Engineer: The target is a DUF167 domain-containing protein: MSLDVLVKPGSKHPGLSEEDGMLVLRVRERAIEGAANEACIRALAAAYGVAPSAVALVRGARARRKHFAIRVREKTKGRS

The starting nanobody, numbered sequentially along its chain: EVQLVESGGGLVQAGGSLRLSCVASGITLDNGLSAWYRQPPGNERDWVATIIGSIINYADSVKGRFTVSRDNAKNTLYLQMNSLEPEDTATYYCWDYNSNIWGQGTLVTVSS

In silico complex, binder last:
């Protein structure tokens, strides 16, 4: 599955919410790269119960609007 | 103090329906991230569904059968479960991302 996230850096109230039909991640960090990308990955992984490695940043590594792909675990009793 | 309390679980025959509730206190669910998880007996906890504002996503195993909704006036998250199967037997938990608080769970048992 895939999601767009808008990052709002420099926030004193970090968190993940929906605004105007978009996911918004508020982070304390002022940068929109590195730490912001990691915060998105951790938040999305927690939200969907997956490992961080199942969350891939597809585009927007240096942009406020980021696009992620999430591998949601498919579980069948006979194989997992 | 932040608290999430699930209710509505019980014993139901396969093909039946149940609606679970998760009442939040100490926080406002509003447009934040909330989720339903379930833990089948003797197994790991599985993701069921996520709601972030109006954006809702479901695990493939429950799509078309389960519906998440939220009543902001009552600060309550719902999980409507239809066409229940024995494989849906689990303790169901609600979870709030921003507070990182889990409820204590409500047991759903689906019999053949």
């Amino acid at each position: 599955m895939s999601l767009d996230v808008l990052v709002k850096p420099g926030s004193k109230h970090p968190g993940l919410s929906e605004e105007d039909g978009m996911l918004v991640l508020r982070v304390r960090e002022r940068a929109i790269e590195g730490a912001a990308n990691e915060a998105c990955i951790r938040a999305l992984a927690a939200a969907y119960g997956v490992a961080p490695s199942a969350v891939a940043l597809v585009r927007g590594a240096r942009a406020r609007r980021k696009h992620f792909a999430i591998r949601v675990r498919e579980k069948t009793k006979g194989r997992s | 103090e932040v608290q999430l309390v699930e209710s509505g679980g019980g014993l139901v025959q396969a093909g039946g329906s149940l609606r679970l509730s998760c009442v939040a206190s100490g926080i406002t669910l509003d447009n934040g991230l909330s989720a339903w998880y379930r833990q089948p007996p003797g197994n790991e906890r599985d993701w069921v569904a996520t709601i972030i504002g109006s954006i809702i996503n479901y695990a493939d195993s429950v799509k078309g059968r389960f519906t998440v909704s939220r009543d902001n006036a009552k600060n309550t998250l719902y999980l409507q479960m239809n066409s229940l199967e024995p494989e849906d037997t689990a303790t169901y938990y609600c979870w709030d991302y921003n507070s990182n608080i889990w409820g204590q769970g409500t047991l759903v048992t689906v019999s053949s």

Analyst: All structures and binding outcomes here are computed, not measured.

Engineer: The first trial is T50W, in the binder's CDR2. What happens?

Analyst: Predicted affinity is higher. Threonine hydrogen-bonds to the backbone of target A47 and rests against Y48. Tryptophan gives up that bond but forms one with Y48 and spreads across target L3, L23, A47 and Y48, probably covering this hydrophobic patch better. Binder N57 loses its hold on Y48. This becomes the template, our running best.

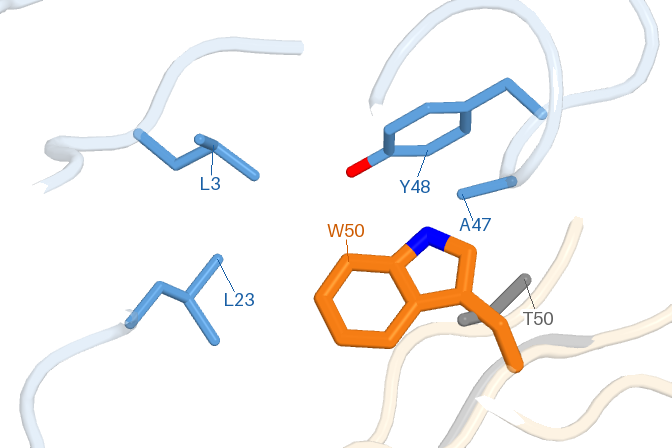
T50W beside target L3, L23, A47 and Y48, with the old side chain gray, the new one orange and the target blue. Only one of the repeated predictions is pictured each time, with dashes for its possible hydrogen bonds; the text follows the consensus of the predictions, so the two can differ.

Engineer: What about W50T together with Y97A in CDR3?

Analyst: The pair is predicted to be damaging. Threonine regains its backbone bond but cannot reach target L3 and L23, while alanine loses tyrosine's contacts with target A43 and A46. Either loss could contribute. The template stays.

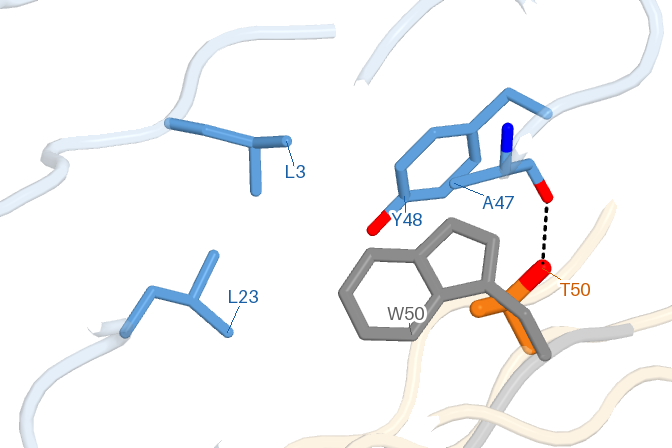
W50T beside target L3, L23, A47 and Y48.

Engineer: And N31H in CDR1 with W50V?

Analyst: Predicted affinity is much lower, and the complex cannot be modelled reliably. The mutations replace an asparagine bonded to the backbone of target E18 and remove the large ring at 50. This trial cannot separate their effects.

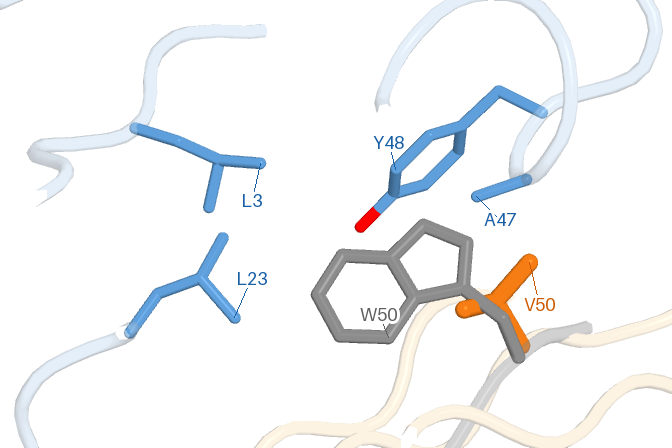
W50V beside target L3, L23, A47 and Y48.

Engineer: How does W50V fare alone?

Analyst: It too is predicted to be severely damaging, with no dependable binding mode, so it needs no help from N31H. Valine is about threonine's size but lacks the hydroxyl. Position 50 may need a hydrogen bond, broad coverage or both, and valine offers neither.

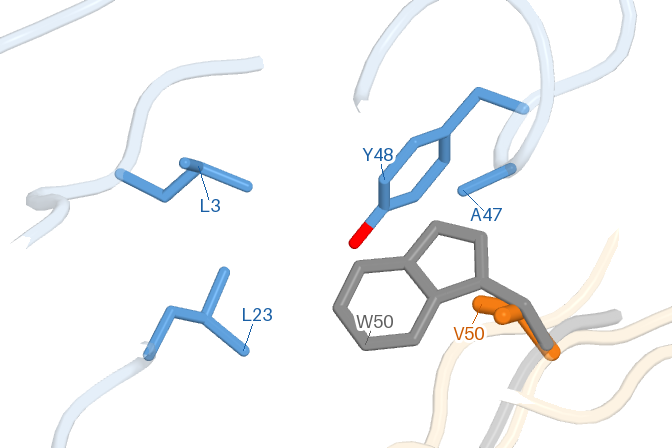
W50V alone, with target L3, L23, A47 and Y48.

Engineer: What does I55E do in CDR2?

Analyst: Predicted affinity falls sharply, leaving the docking uncertain. Isoleucine lies against target E18, G21, M22 and L23. Glutamate would put a negative charge beside E18 and a nonpolar surface, plausibly a poor match for both.

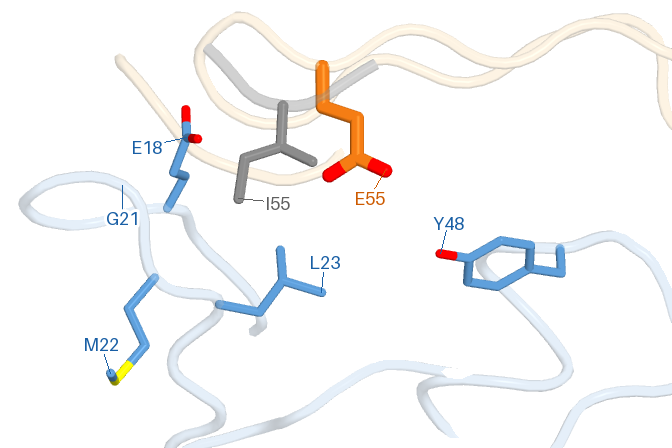
I55E among target E18, G21, M22, L23 and Y48.

Engineer: And Y97F?

Analyst: The prediction is heavy damage, without a trustworthy complex. Phenylalanine removes only the hydroxyl from a ring lying against target A43 and A46. That hydroxyl has no steady modelled hydrogen bond to the target, so the contacts don't explain this.

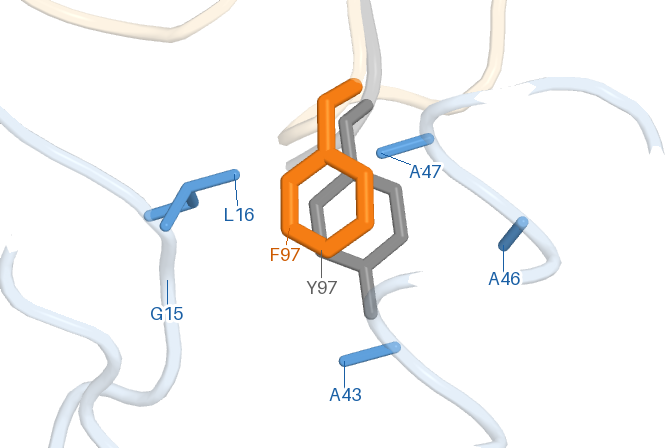
Y97F near target G15, L16, A43, A46 and A47.

Engineer: Next is N57M, in CDR2.

Analyst: Predicted affinity is far lower, and no convincing arrangement emerges. The template's asparagine touches only target M1. A longer, nonpolar side chain may fit badly there, though that is conjecture.

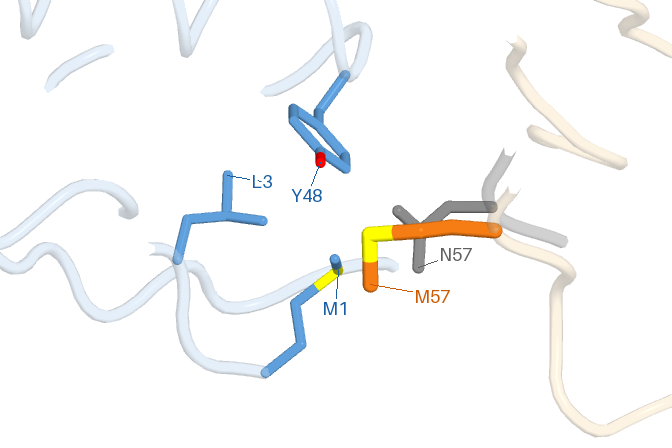
N57M near target M1, L3 and Y48.

Engineer: What about G53K in CDR2 with N98S in CDR3?

Analyst: Together they are predicted to be advantageous. Glycine only grazes target E18, whereas lysine lies against it and bonds to it through the binder backbone. Its positive charge may also suit glutamate, although no salt bridge appears. Serine gives up faint contacts with target G15 and L16. Binder I55 gains a backbone bond to E18, and N57 bonds to target Y48 again. Neither mutation can be credited alone, and both enter the template.

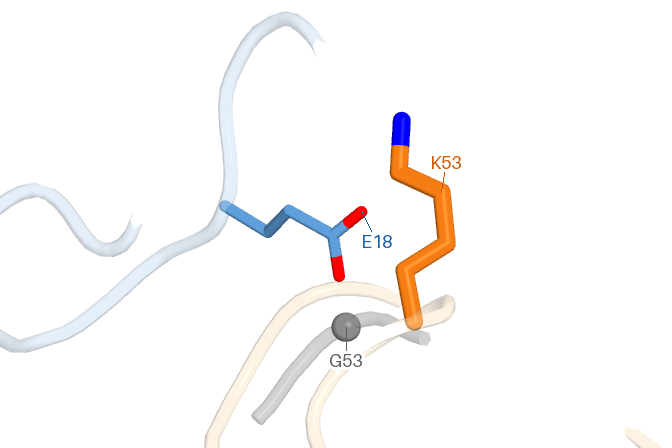
G53K beside target E18.

Engineer: Then K53S?

Analyst: Predicted affinity drops steeply, and the binder's placement becomes unreliable. Serine lacks the length and charge that lysine brings to target E18. Yet glycine supported a modelled complex earlier, so that loss is an incomplete explanation. Perhaps glycine's flexibility compensates in a way serine cannot.

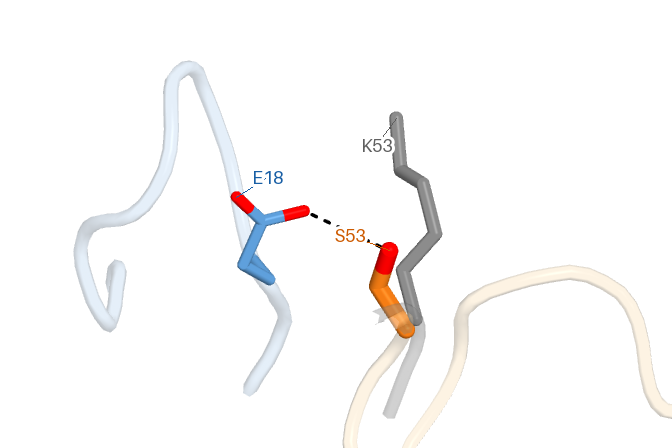
K53S beside target E18.

Engineer: And K53M with Y97F?

Analyst: This pair is predicted to be very damaging, again without a credible complex. Methionine keeps length but removes the charge near target E18. Phenylalanine alters the ring now touching target G15, L16, A43 and A46. Y97F was already damaging in an earlier template, so methionine's own effect is unknown.

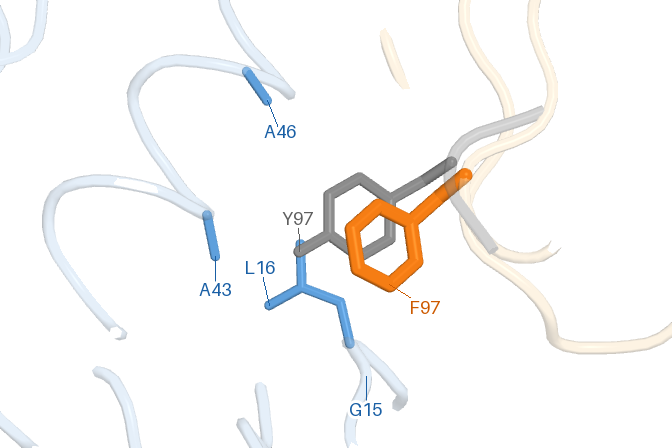
Y97F near target G15, L16, A43 and A46, with the variant laid onto the earlier design's pose.

Engineer: What does I52A do in CDR2?

Analyst: Predicted affinity is much higher. Isoleucine touches target S17 and E18, and alanine keeps only E18. The gains are in CDR1: binder N31 bonds to the backbone of target E18, and binder L33 pairs backbone to backbone with target L16. Binder Y97 loses contact with target A46. Removing bulk probably lets CDR1 settle against the target's strand edge. I52A joins the template.

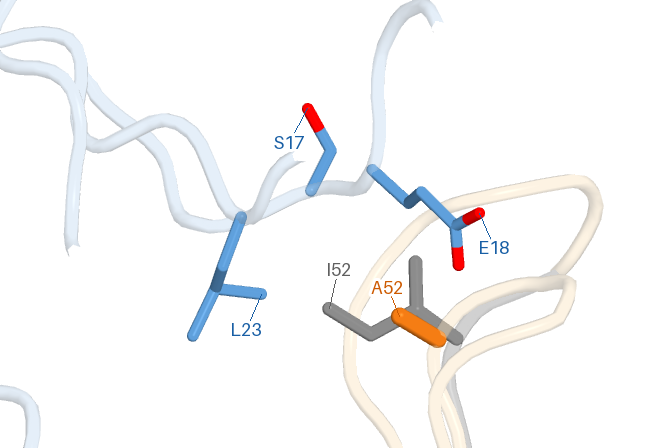
I52A beside target S17, E18 and L23.

Engineer: And S54T, in the same loop?

Analyst: It is predicted to be tolerated, with essentially no change. Both residues hydrogen-bond to target E18 through backbone and side chain, so the extra methyl seems to add little. The template keeps serine.

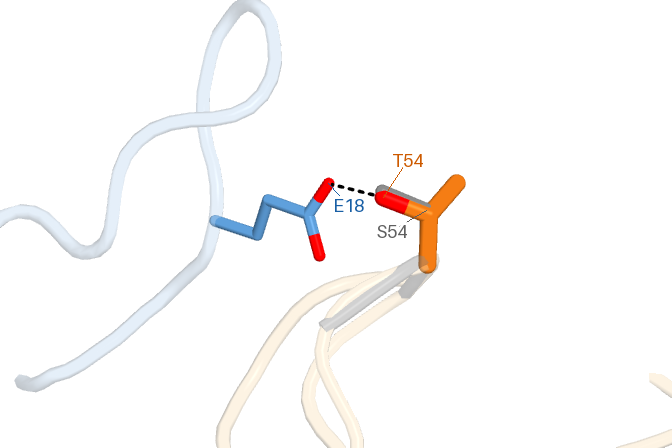
S54T beside target E18.

Engineer: What about Y97L?

Analyst: Predicted affinity is far lower, with no well-defined complex. Leucine replaces the flat ring lying against target G15, L16 and A43. Taken with phenylalanine, this suggests hydrophobicity alone is insufficient here.

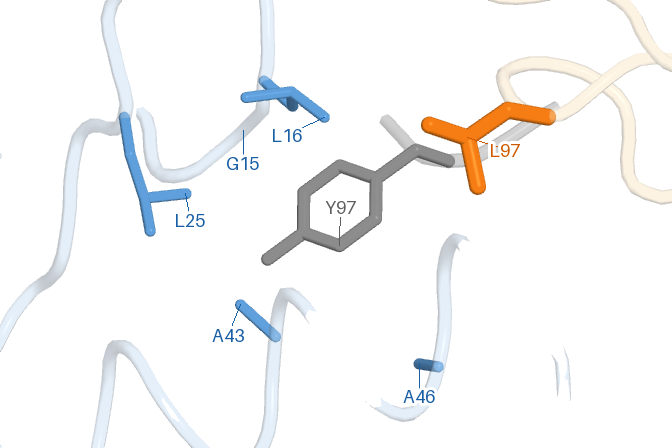
Y97L near target G15, L16, L25, A43 and A46.

Engineer: And N31E with I55S?

Analyst: Severe damage is predicted, and the binding mode is unresolved. Glutamate brings a like charge toward target E18, where asparagine bonded to the backbone. Serine removes the nonpolar bulk covering target M22 and L23. Either or both could be responsible.

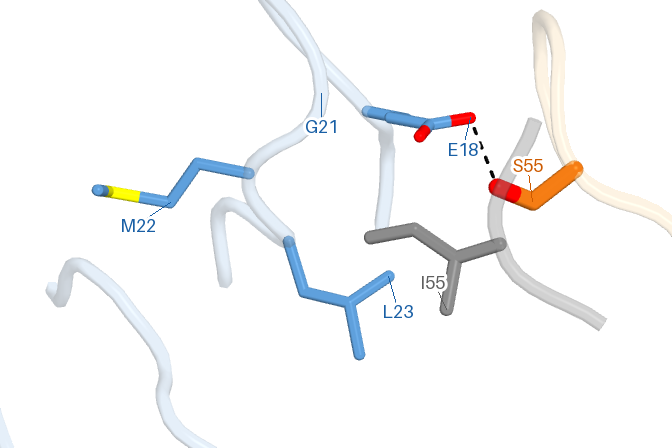
I55S beside target E18, G21, M22 and L23.

Engineer: What happens with A35D in CDR1?

Analyst: Predicted affinity is much lower. Alanine has no steady target contact, and aspartate only brushes target M1 and Y48, but the binder shifts. Despite some new packing, binder L33 loses its bond to target L16, and binder Y37 its bond to target A46. A charge may be hard to accommodate so near the hydrophobic patch.

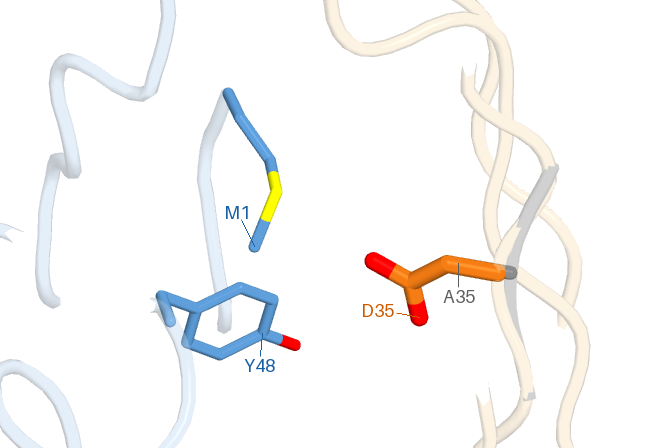
A35D near target M1 and Y48, with the old binder laid onto the new pose.

Engineer: How about A52V with K53G?

Analyst: They are predicted to be strongly damaging. Valine adds contacts with target S17 and L23, while glycine loses lysine's packing and backbone bond at target E18. The CDR1 bonds gained with I52A disappear. That fits bulk at 52 holding CDR1 away, but losing lysine may also contribute.

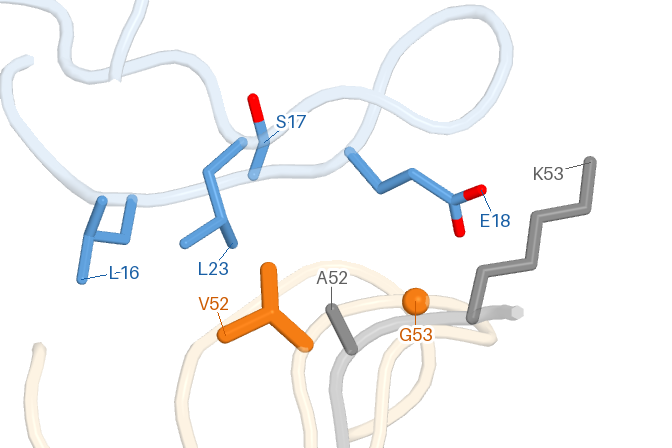
A52V and K53G near target L16, S17, E18 and L23.

Engineer: And N57S?

Analyst: Predicted affinity is about the same. Asparagine rests on and hydrogen-bonds to target Y48, whereas serine only skims it and M1, so that bond seems dispensable. The template keeps asparagine.

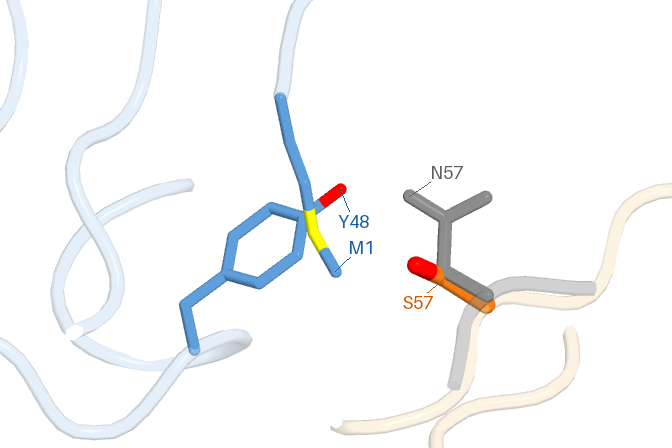
N57S near target M1 and Y48.

Engineer: Which design is best overall?

Analyst: The one carrying T50W, I52A, G53K and N98S, with predicted affinity far higher than the start and a confidently modelled interface: EVQLVESGGGLVQAGGSLRLSCVASGITLDNGLSAWYRQPPGNERDWVAWIAKSIINYADSVKGRFTVSRDNAKNTLYLQMNSLEPEDTATYYCWDYSSNIWGQGTLVTVSS

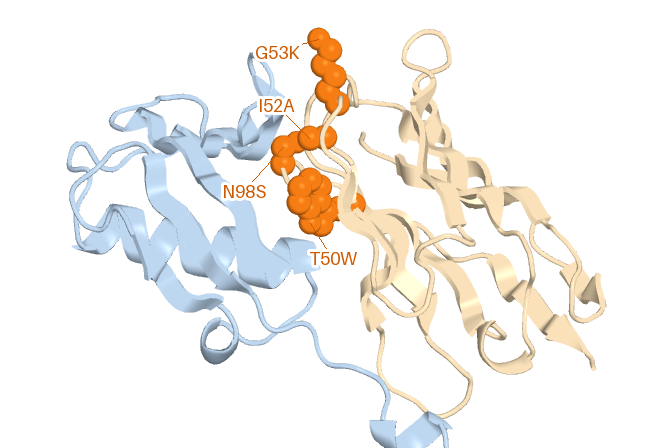
The final complex, with the target pale blue, the binder pale orange and side chains that differ from the start as orange spheres.

Engineer: So what does this target want from a binder?

Analyst: The predictions favor engaging two neighboring surfaces. One is the hydrophobic patch around target L3, A46, A47 and Y48. Tryptophan at binder 50 suits it, alongside W95 and framework Y37 and W47, which were never varied.

The other is the strand edge from target L16 to E18, which takes backbone hydrogen bonds from binder N31 and L33. Here the predictions favor small alanine at 52, lysine at 53, serine or threonine at 54, and nonpolar isoleucine at 55 against target M22 and L23. Tyrosine is preferred at 97, and small polar asparagine or serine at 57.

They disfavor acidic residues at binder 35 and 55, valine at 50, bulk at 52, serine at 53, methionine at 57, and phenylalanine or leucine at 97.